Mutating a minibinder against a DMP19 domain protein

The target was the DNA mimic protein DMP19 C-terminal domain-containing protein from Betaproteobacteria.

Target sequence: MLPWNLEDWITDAGADVLEKHDADASSLSAIENAVYQVWLLDTEARNGGLSQYFCNHGRQQWAACQAAIAAVGLTSFPAFARALNAIVAGAEDPYAAIRQQGDPAEDLWYGYQSAIVQELKEAYNSAL

Starting binder sequence: SEEERARLKRFIELLLRILKVKGEEFEEIYAEAVEAALRVLDETGSAREAHKAGGRVIAERLR

The predicted pose of the binder on its target:
Amino acid sequence: MLPWNLEDWITDAGADVLEKHDADASSLSAIENAVYQVWLLDTEARNGGLSQYFCNHGRQQWAACQAAIAAVGLTSFPAFARALNAIVAGAEDPYAAIRQQGDPAEDLWYGYQSAIVQELKEAYNSAL
Amino acid sequence: SEEERARLKRFIELLLRILKVKGEEFEEIYAEAVEAALRVLDETGSAREAHKAGGRVIAERLR
Repeated sequence: MLPWNLEDWITDAGADVLEKHDADASSLSAIENAVYQVWLLDTEARNGGLSQYFCNHGRQQWAACQAAIAAVGLTSFPAFARALNAIVAGAEDPYAAIRQQGDPAEDLWYGYQSAIVQELKEAYNSAL
Repeated sequence: SEEERARLKRFIELLLRILKVKGEEFEEIYAEAVEAALRVLDETGSAREAHKAGGRVIAERLR
């Protein structure tokens, strides 16, 4: 679980960038796009775990997330990405691959969440 | 707490927006999902279980 200040921050920042994204997706700066992608991942992980993220958004969204993070250079995200890709990169169906492994795979995000959201908040505030 | 309840309502609202639910369908699903999530929060004290309860209602309604 995130500390409340980080949870409130990612929710507020995510809502703001969602509004901007809905109006014009190309208007997001690199850091705003990173916020959007991490927030989307976090929201779906809370919804139904990482399998739900792939169910609703697909492998293309995961590729976009990784590209967005690379563009801003978050150092805490690659370890999470390696762990998730160990499950999904070779799989024909990421949803099924995650579900087959059960709760450790479904809840993988939560082991990396606090460090990633804190770093993202710091990067976002620096780019303002 | 009231803060946890507000966070759950906001989560459900934003999840429905991500999933492109609008209009009367939004209002109907939102009310049902919030009711389910708050019930689970009250019964279990678990925000994580409450989030999943709201998500299950949304998924069932969008089938």

Every structure and binding outcome described here was predicted by computer rather than measured.

The first mutant, K52E, reversed the charge of binder Lys52, which sat on helix 3 and grazed the target's Arg46 and Asn47. K52E was likely a large setback, and the starting design was kept. The binder could no longer be placed reliably, perhaps because glutamate was unwelcome on this acidic target.

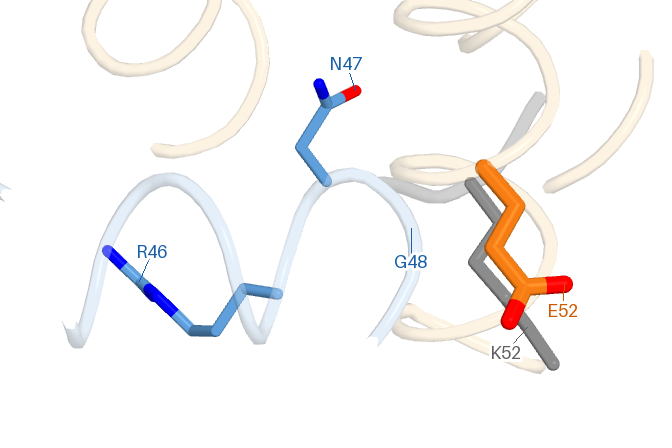
K52E near target Arg46, Asn47 and Gly48, with the old side chain gray, the new one orange and target residues blue. Here and below, any dashes link polar atoms that lie close in one sampled model; the discussion ignores those that don't recur across predictions.

R17L replaced an arginine on binder helix 1 that lay against target Leu18 and formed salt bridges with Glu19 and Asp22. With R17L, the binder was expected to bind far less tightly than the starting design. No dependable complex emerged. Leucine cannot form salt bridges, which may have mattered in this version of the binder.

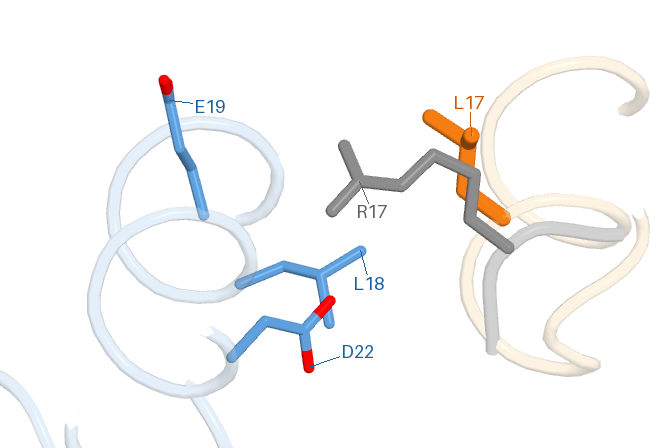
R17L near target Leu18, Glu19 and Asp22.

F11I, L15A and L19A shrank side chains along helix 1. Binder Phe11 had rested on target Thr43, Arg46 and Asn47, Leu15 on target Thr43 and Asn47, and Leu19 on target Asn56. In the prediction, this mutant behaved as a badly compromised binder and was dropped. Its position was uncertain, possibly because the smaller side chains gave up packing without offering hydrogen bonds in return.

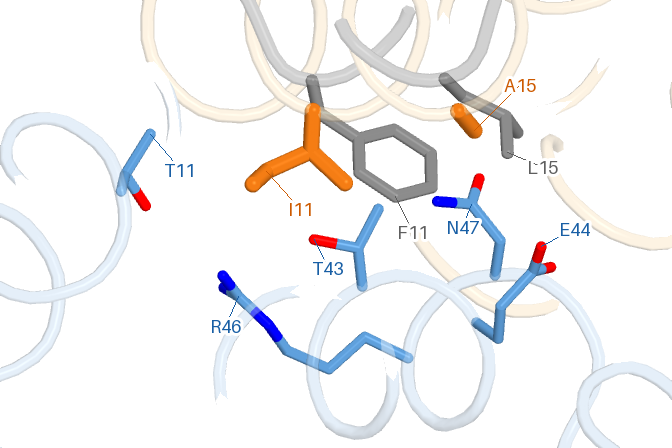
F11I and L15A near target Thr43, Arg46 and Asn47.

The next mutant combined R10Y, F11D and R48V. Besides Phe11, it replaced binder Arg10 on helix 1, which touched target Thr11 and paired with Asp12, and binder Arg48 on helix 3, which lay against target Tyr110. The combination was likely a major step back from the starting design. No binding arrangement was trustworthy. Removing arginines while adding aspartate plausibly suited an acidic surface poorly, though no single mutation could be blamed.

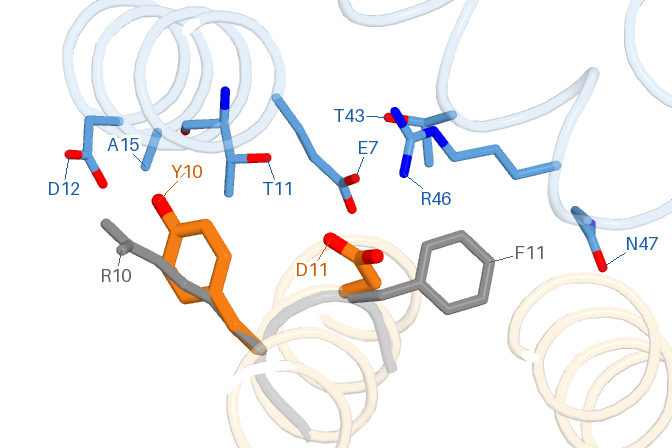
F11D and R10Y, laid onto the earlier design's pose, near target Thr11, Asp12, Thr43, Arg46 and Asn47.

K52Q put a neutral amide where binder Lys52 had brushed target Arg46 and Asn47. With K52Q, binding was expected to weaken, so lysine stayed. Glutamine brushed the same residues, and contacts alone did not explain the loss. Taken with the larger penalty for glutamate, it suggested a preference for positive charge here.

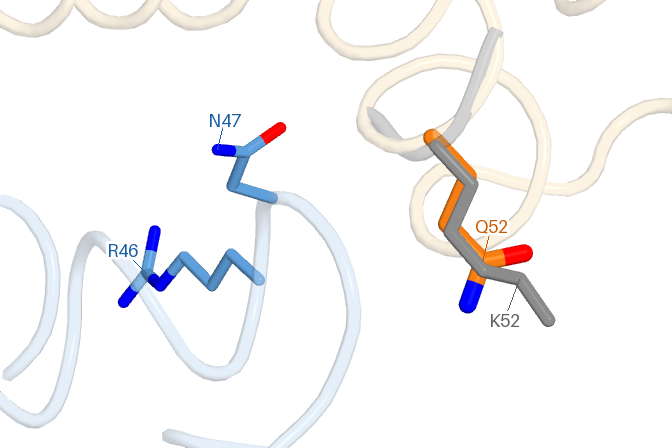
K52Q near target Arg46 and Asn47.

R48F substituted an aromatic ring for the binder arginine that leaned on target Tyr110. The mutant was modelled as a much poorer binder than the starting design. It found no convincing placement. Aromatic rings often pack well together, but rigid phenylalanine may have been a poor substitute for a long, flexible, charged side chain.

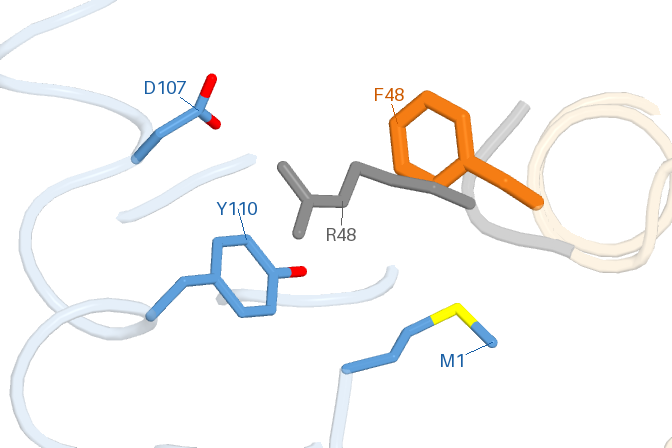
R48F near target Met1, Asp107 and Tyr110.

F11H, L15T and R17L came together on helix 1. Binder Phe11 and Leu15 had covered target Thr43 and Asn47, while binder Arg17 had paired with target Glu19 and Asp22. This set was likely an improvement, and it became the best design so far. His11 still lay against target Thr43 and Arg46, and both His11 and Thr15 now hydrogen-bonded to target Asn47. Leu17 only skimmed target Leu18, against which binder Ile18 now also packed.

Giving the Asn47 amide polar partners plausibly helped, although neither F11H nor L15T was tried alone. R17L had been strongly unfavorable by itself, so the need for the Arg17 salt bridges apparently depended on the rest of the interface.

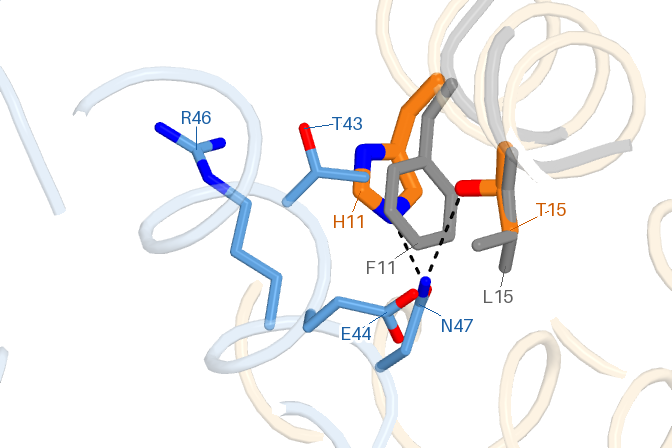
F11H and L15T near target Thr43, Glu44, Arg46 and Asn47.

In this new background, K52R replaced a lysine that made only glancing contact with target Arg46, Asn47 and Asp107. With K52R, the binder was expected to bind more tightly, and the mutation was carried forward. Arg52 hydrogen-bonded to the backbone of target Ala45 and Arg46, rested on Gly48 and formed a salt bridge with Asp107. Arginine keeps lysine's charge but spreads its hydrogen-bond donors across a broad, flat group, which probably let it reach these partners together.

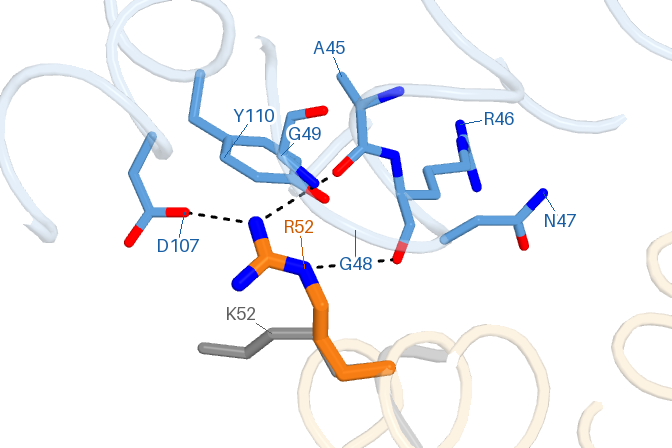
K52R near target Ala45, Arg46, Gly48 and Asp107.

L14I, L19M and R48L followed. Binder Leu14 on helix 1 had nestled against target Ala15 and Trp39, while Leu19 met target Asn56 and Arg48 met target Tyr110. The mutant behaved computationally as a far weaker binder and was set aside. Without a reliable complex, the cause stayed unclear, although the earlier R48F result made the loss of Arg48 a suspect.

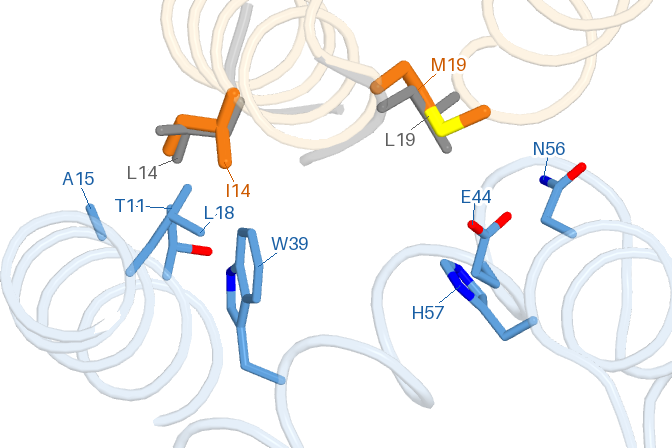
L14I and L19M near target Ala15, Trp39 and Asn56.

R10K, L14F and I18S altered helix 1 again. Binder Arg10 had paired with target Asp12, while Leu14 and Ile18 together covered a largely hydrophobic target patch of Ala15, Leu18, Trp39, Leu40 and Thr43. These mutations were likely a large setback and were not kept. Lys10 formed salt bridges with target Asp8 and Asp12, but Phe14 traded target Trp39 for Thr11, and Ser18 retained only Trp39.

Elsewhere, binder Arg7 switched its salt bridge from target Asp8 to Glu7, and binder Glu4 and Leu19 lost their contacts with target Trp4 and Asn56, respectively. A bulky ring beside a small polar serine probably fitted the patch poorly, and salt bridges did not appear to compensate.

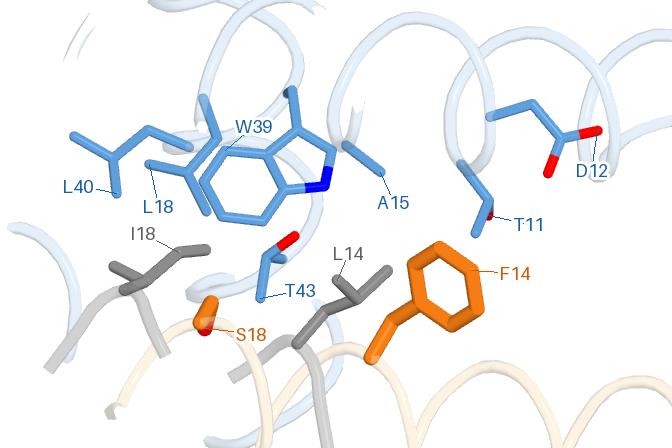
I18S and L14F near target Ala15, Leu18, Trp39, Leu40 and Thr43.

E4D, L17F and R52S changed binder Glu4, which touched target Trp4 from the start of helix 1, Leu17, which skimmed target Leu18, and Arg52, which engaged the target's backbone and Asp107. With these mutations, binding was expected to be much weaker than for the best design so far. The prediction gave no settled arrangement. Serine is too short to reproduce arginine's interactions, a plausible cause that this combination did not isolate.

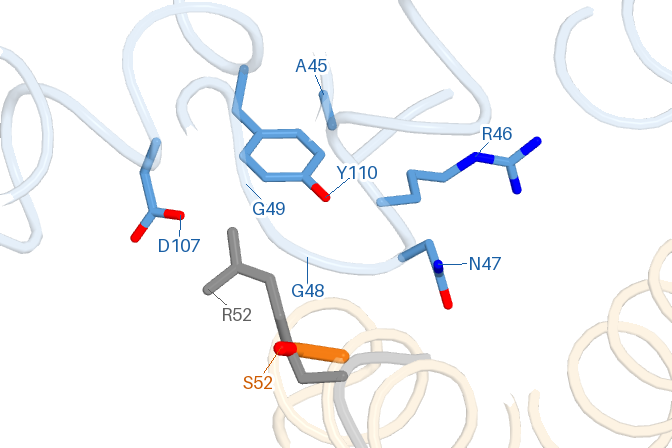
R52S near target Ala45, Arg46, Gly48 and Asp107.

R48I placed a branched hydrophobic residue where binder Arg48 met target Tyr110. The mutant was predicted to be a severely compromised binder and was discarded. Ile48 hardly reached Tyr110, suggesting that side-chain length mattered.

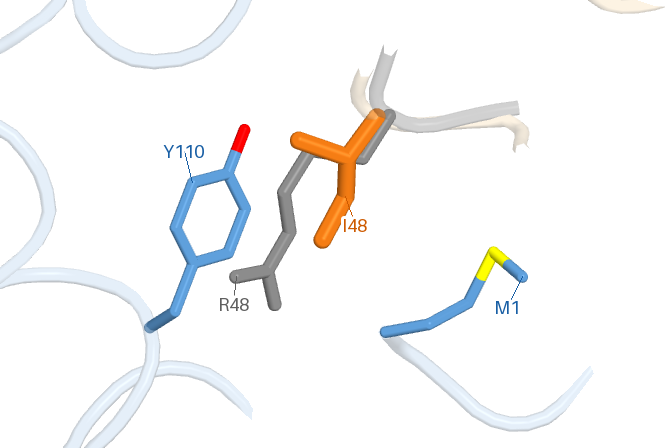
R48I near target Met1 and Tyr110.

R48M exchanged the same arginine against target Tyr110 for an unbranched, neutral side chain. It was likely a setback, though a smaller one, and Arg48 remained. Methionine preserved the packing against Tyr110. Its reach and flexibility may explain why it fared better than isoleucine or phenylalanine, while the missing positive charge may explain why it trailed arginine.

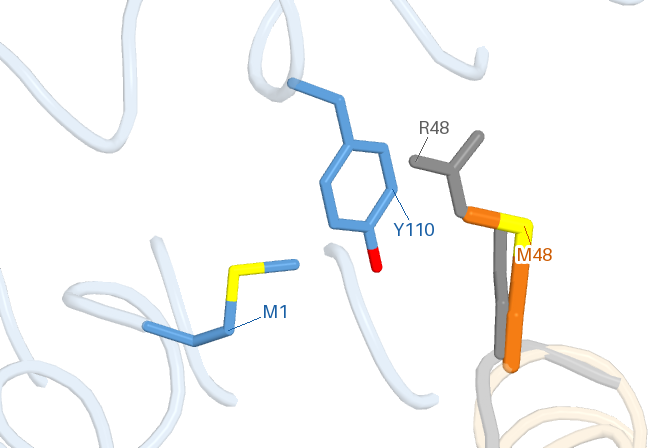
R48M near target Met1 and Tyr110.

R7K conserved the charge of binder Arg7 on helix 1, which lay against target Trp4 and formed a salt bridge with Asp8. With R7K, the binder was expected to hold far less tightly than the best design so far. Its new contacts could not be established. Charge alone seemed insufficient, perhaps because arginine's flat end can lie on tryptophan while engaging a carboxylate.

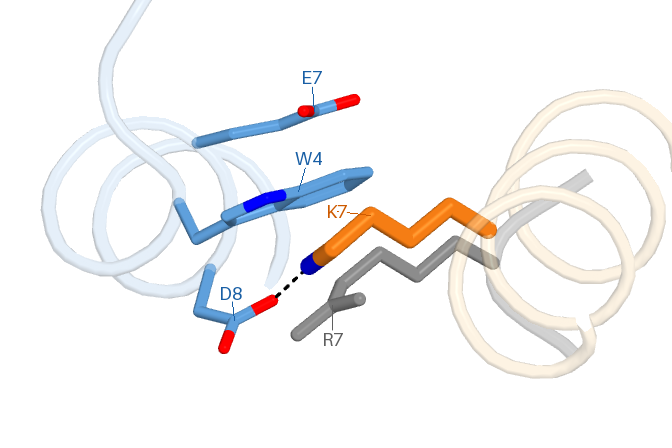
R7K near target Trp4, Glu7 and Asp8.

R7N put a short amide in place of that arginine beside target Trp4 and Asp8. In the model, the mutant behaved as a much weaker binder, and Arg7 was retained. Again, no credible complex formed. Asparagine lacks both the reach and the charge of arginine, consistent with a need for that particular side chain.

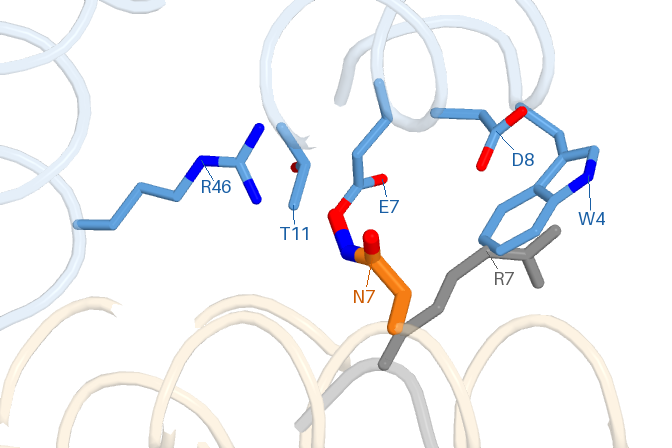
R7N near target Trp4, Glu7, Asp8 and Thr11.

L19Y replaced the leucine at the end of binder helix 1 that rested on target Asn56. L19Y was likely an improvement and joined the best design so far. Tyr19 hydrogen-bonded to target Glu44 and Asn56 and also packed against Glu44. Tyrosine probably suited this polar site by supplying a hydroxyl as well as a packing surface, a pairing that leucine, alanine and methionine lack.

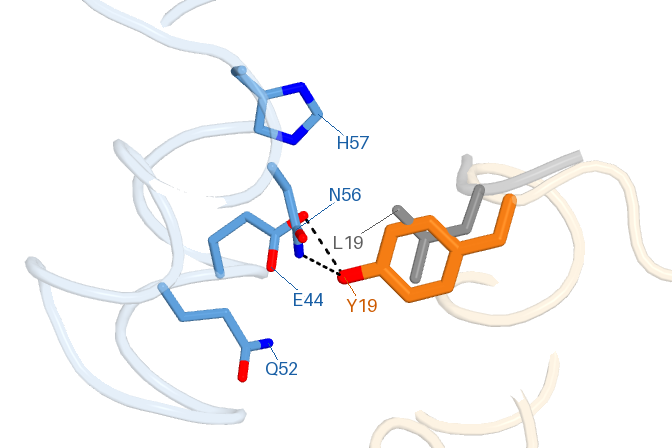
L19Y near target Glu44, Gln52, Asn56 and His57.

H11D, T15Y and G55L all surrounded target Asn47. Binder His11 and Thr15 had hydrogen-bonded to it, and Gly55 on helix 3 had just grazed it. With these mutations, the binder was expected to bind far less tightly, and none was kept. Its placement was unreliable. Tyrosine and leucine may have crowded the site, or aspartate may have been a poor replacement for histidine.

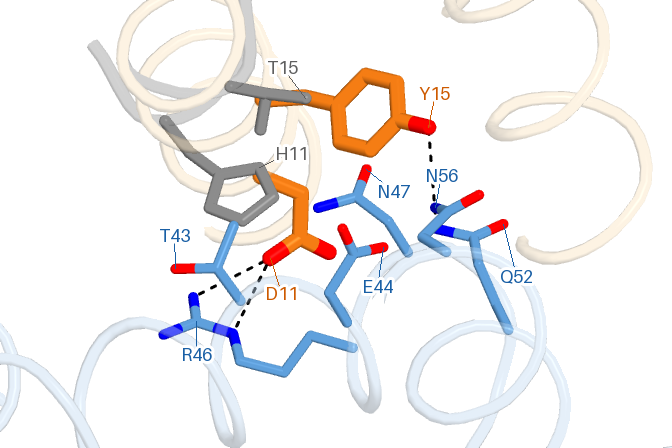
H11D and T15Y near target Thr43, Glu44, Arg46 and Asn47.

The best design overall carried F11H, L15T, R17L, L19Y and K52R. It had a confidently modelled interface and was predicted to bind far better than the starting design.

Final binder sequence: SEEERARLKRHIELTLLIYKVKGEEFEEIYAEAVEAALRVLDETGSAREAHRAGGRVIAERLR

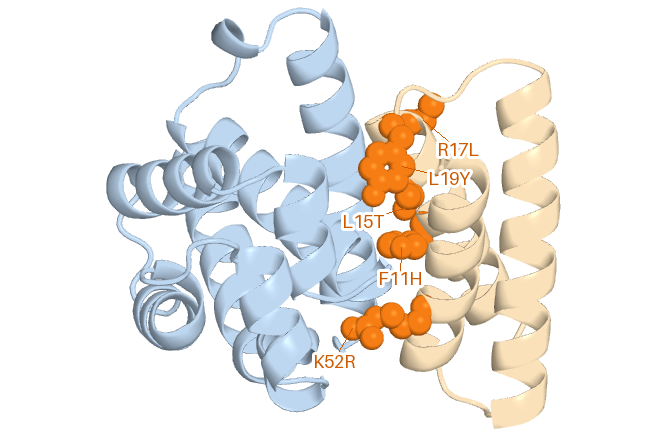
The final complex, with the target pale blue, the binder pale orange and side chains that differ from the start as orange spheres.

The predictions favored a binder whose helix 1 matched the changing chemistry of the target surface. Positively charged Arg7 and Arg10, with Lys20 in the following loop, met target Asp8, Asp12 and Asp22, and Arg7 also lay on target Trp4. Aliphatic Leu14 and Ile18 covered the patch around target Trp39. Hydrogen-bonding side chains suited the polar stretch, with His11 and Thr15 at target Asn47, and Tyr19 at target Glu44 and Asn56. On helix 3, arginine was favored at position 48, against target Tyr110, and at position 52, reaching the target's backbone and Asp107.

The predictions disfavored replacing binder Arg7, even with lysine, making position 48 hydrophobic, and removing the positive charge at 52. Less certainly, because the evidence came from combined mutations, they also disfavored aspartate at 11, a small polar residue at 18, and added bulk at 14, 15 and 55.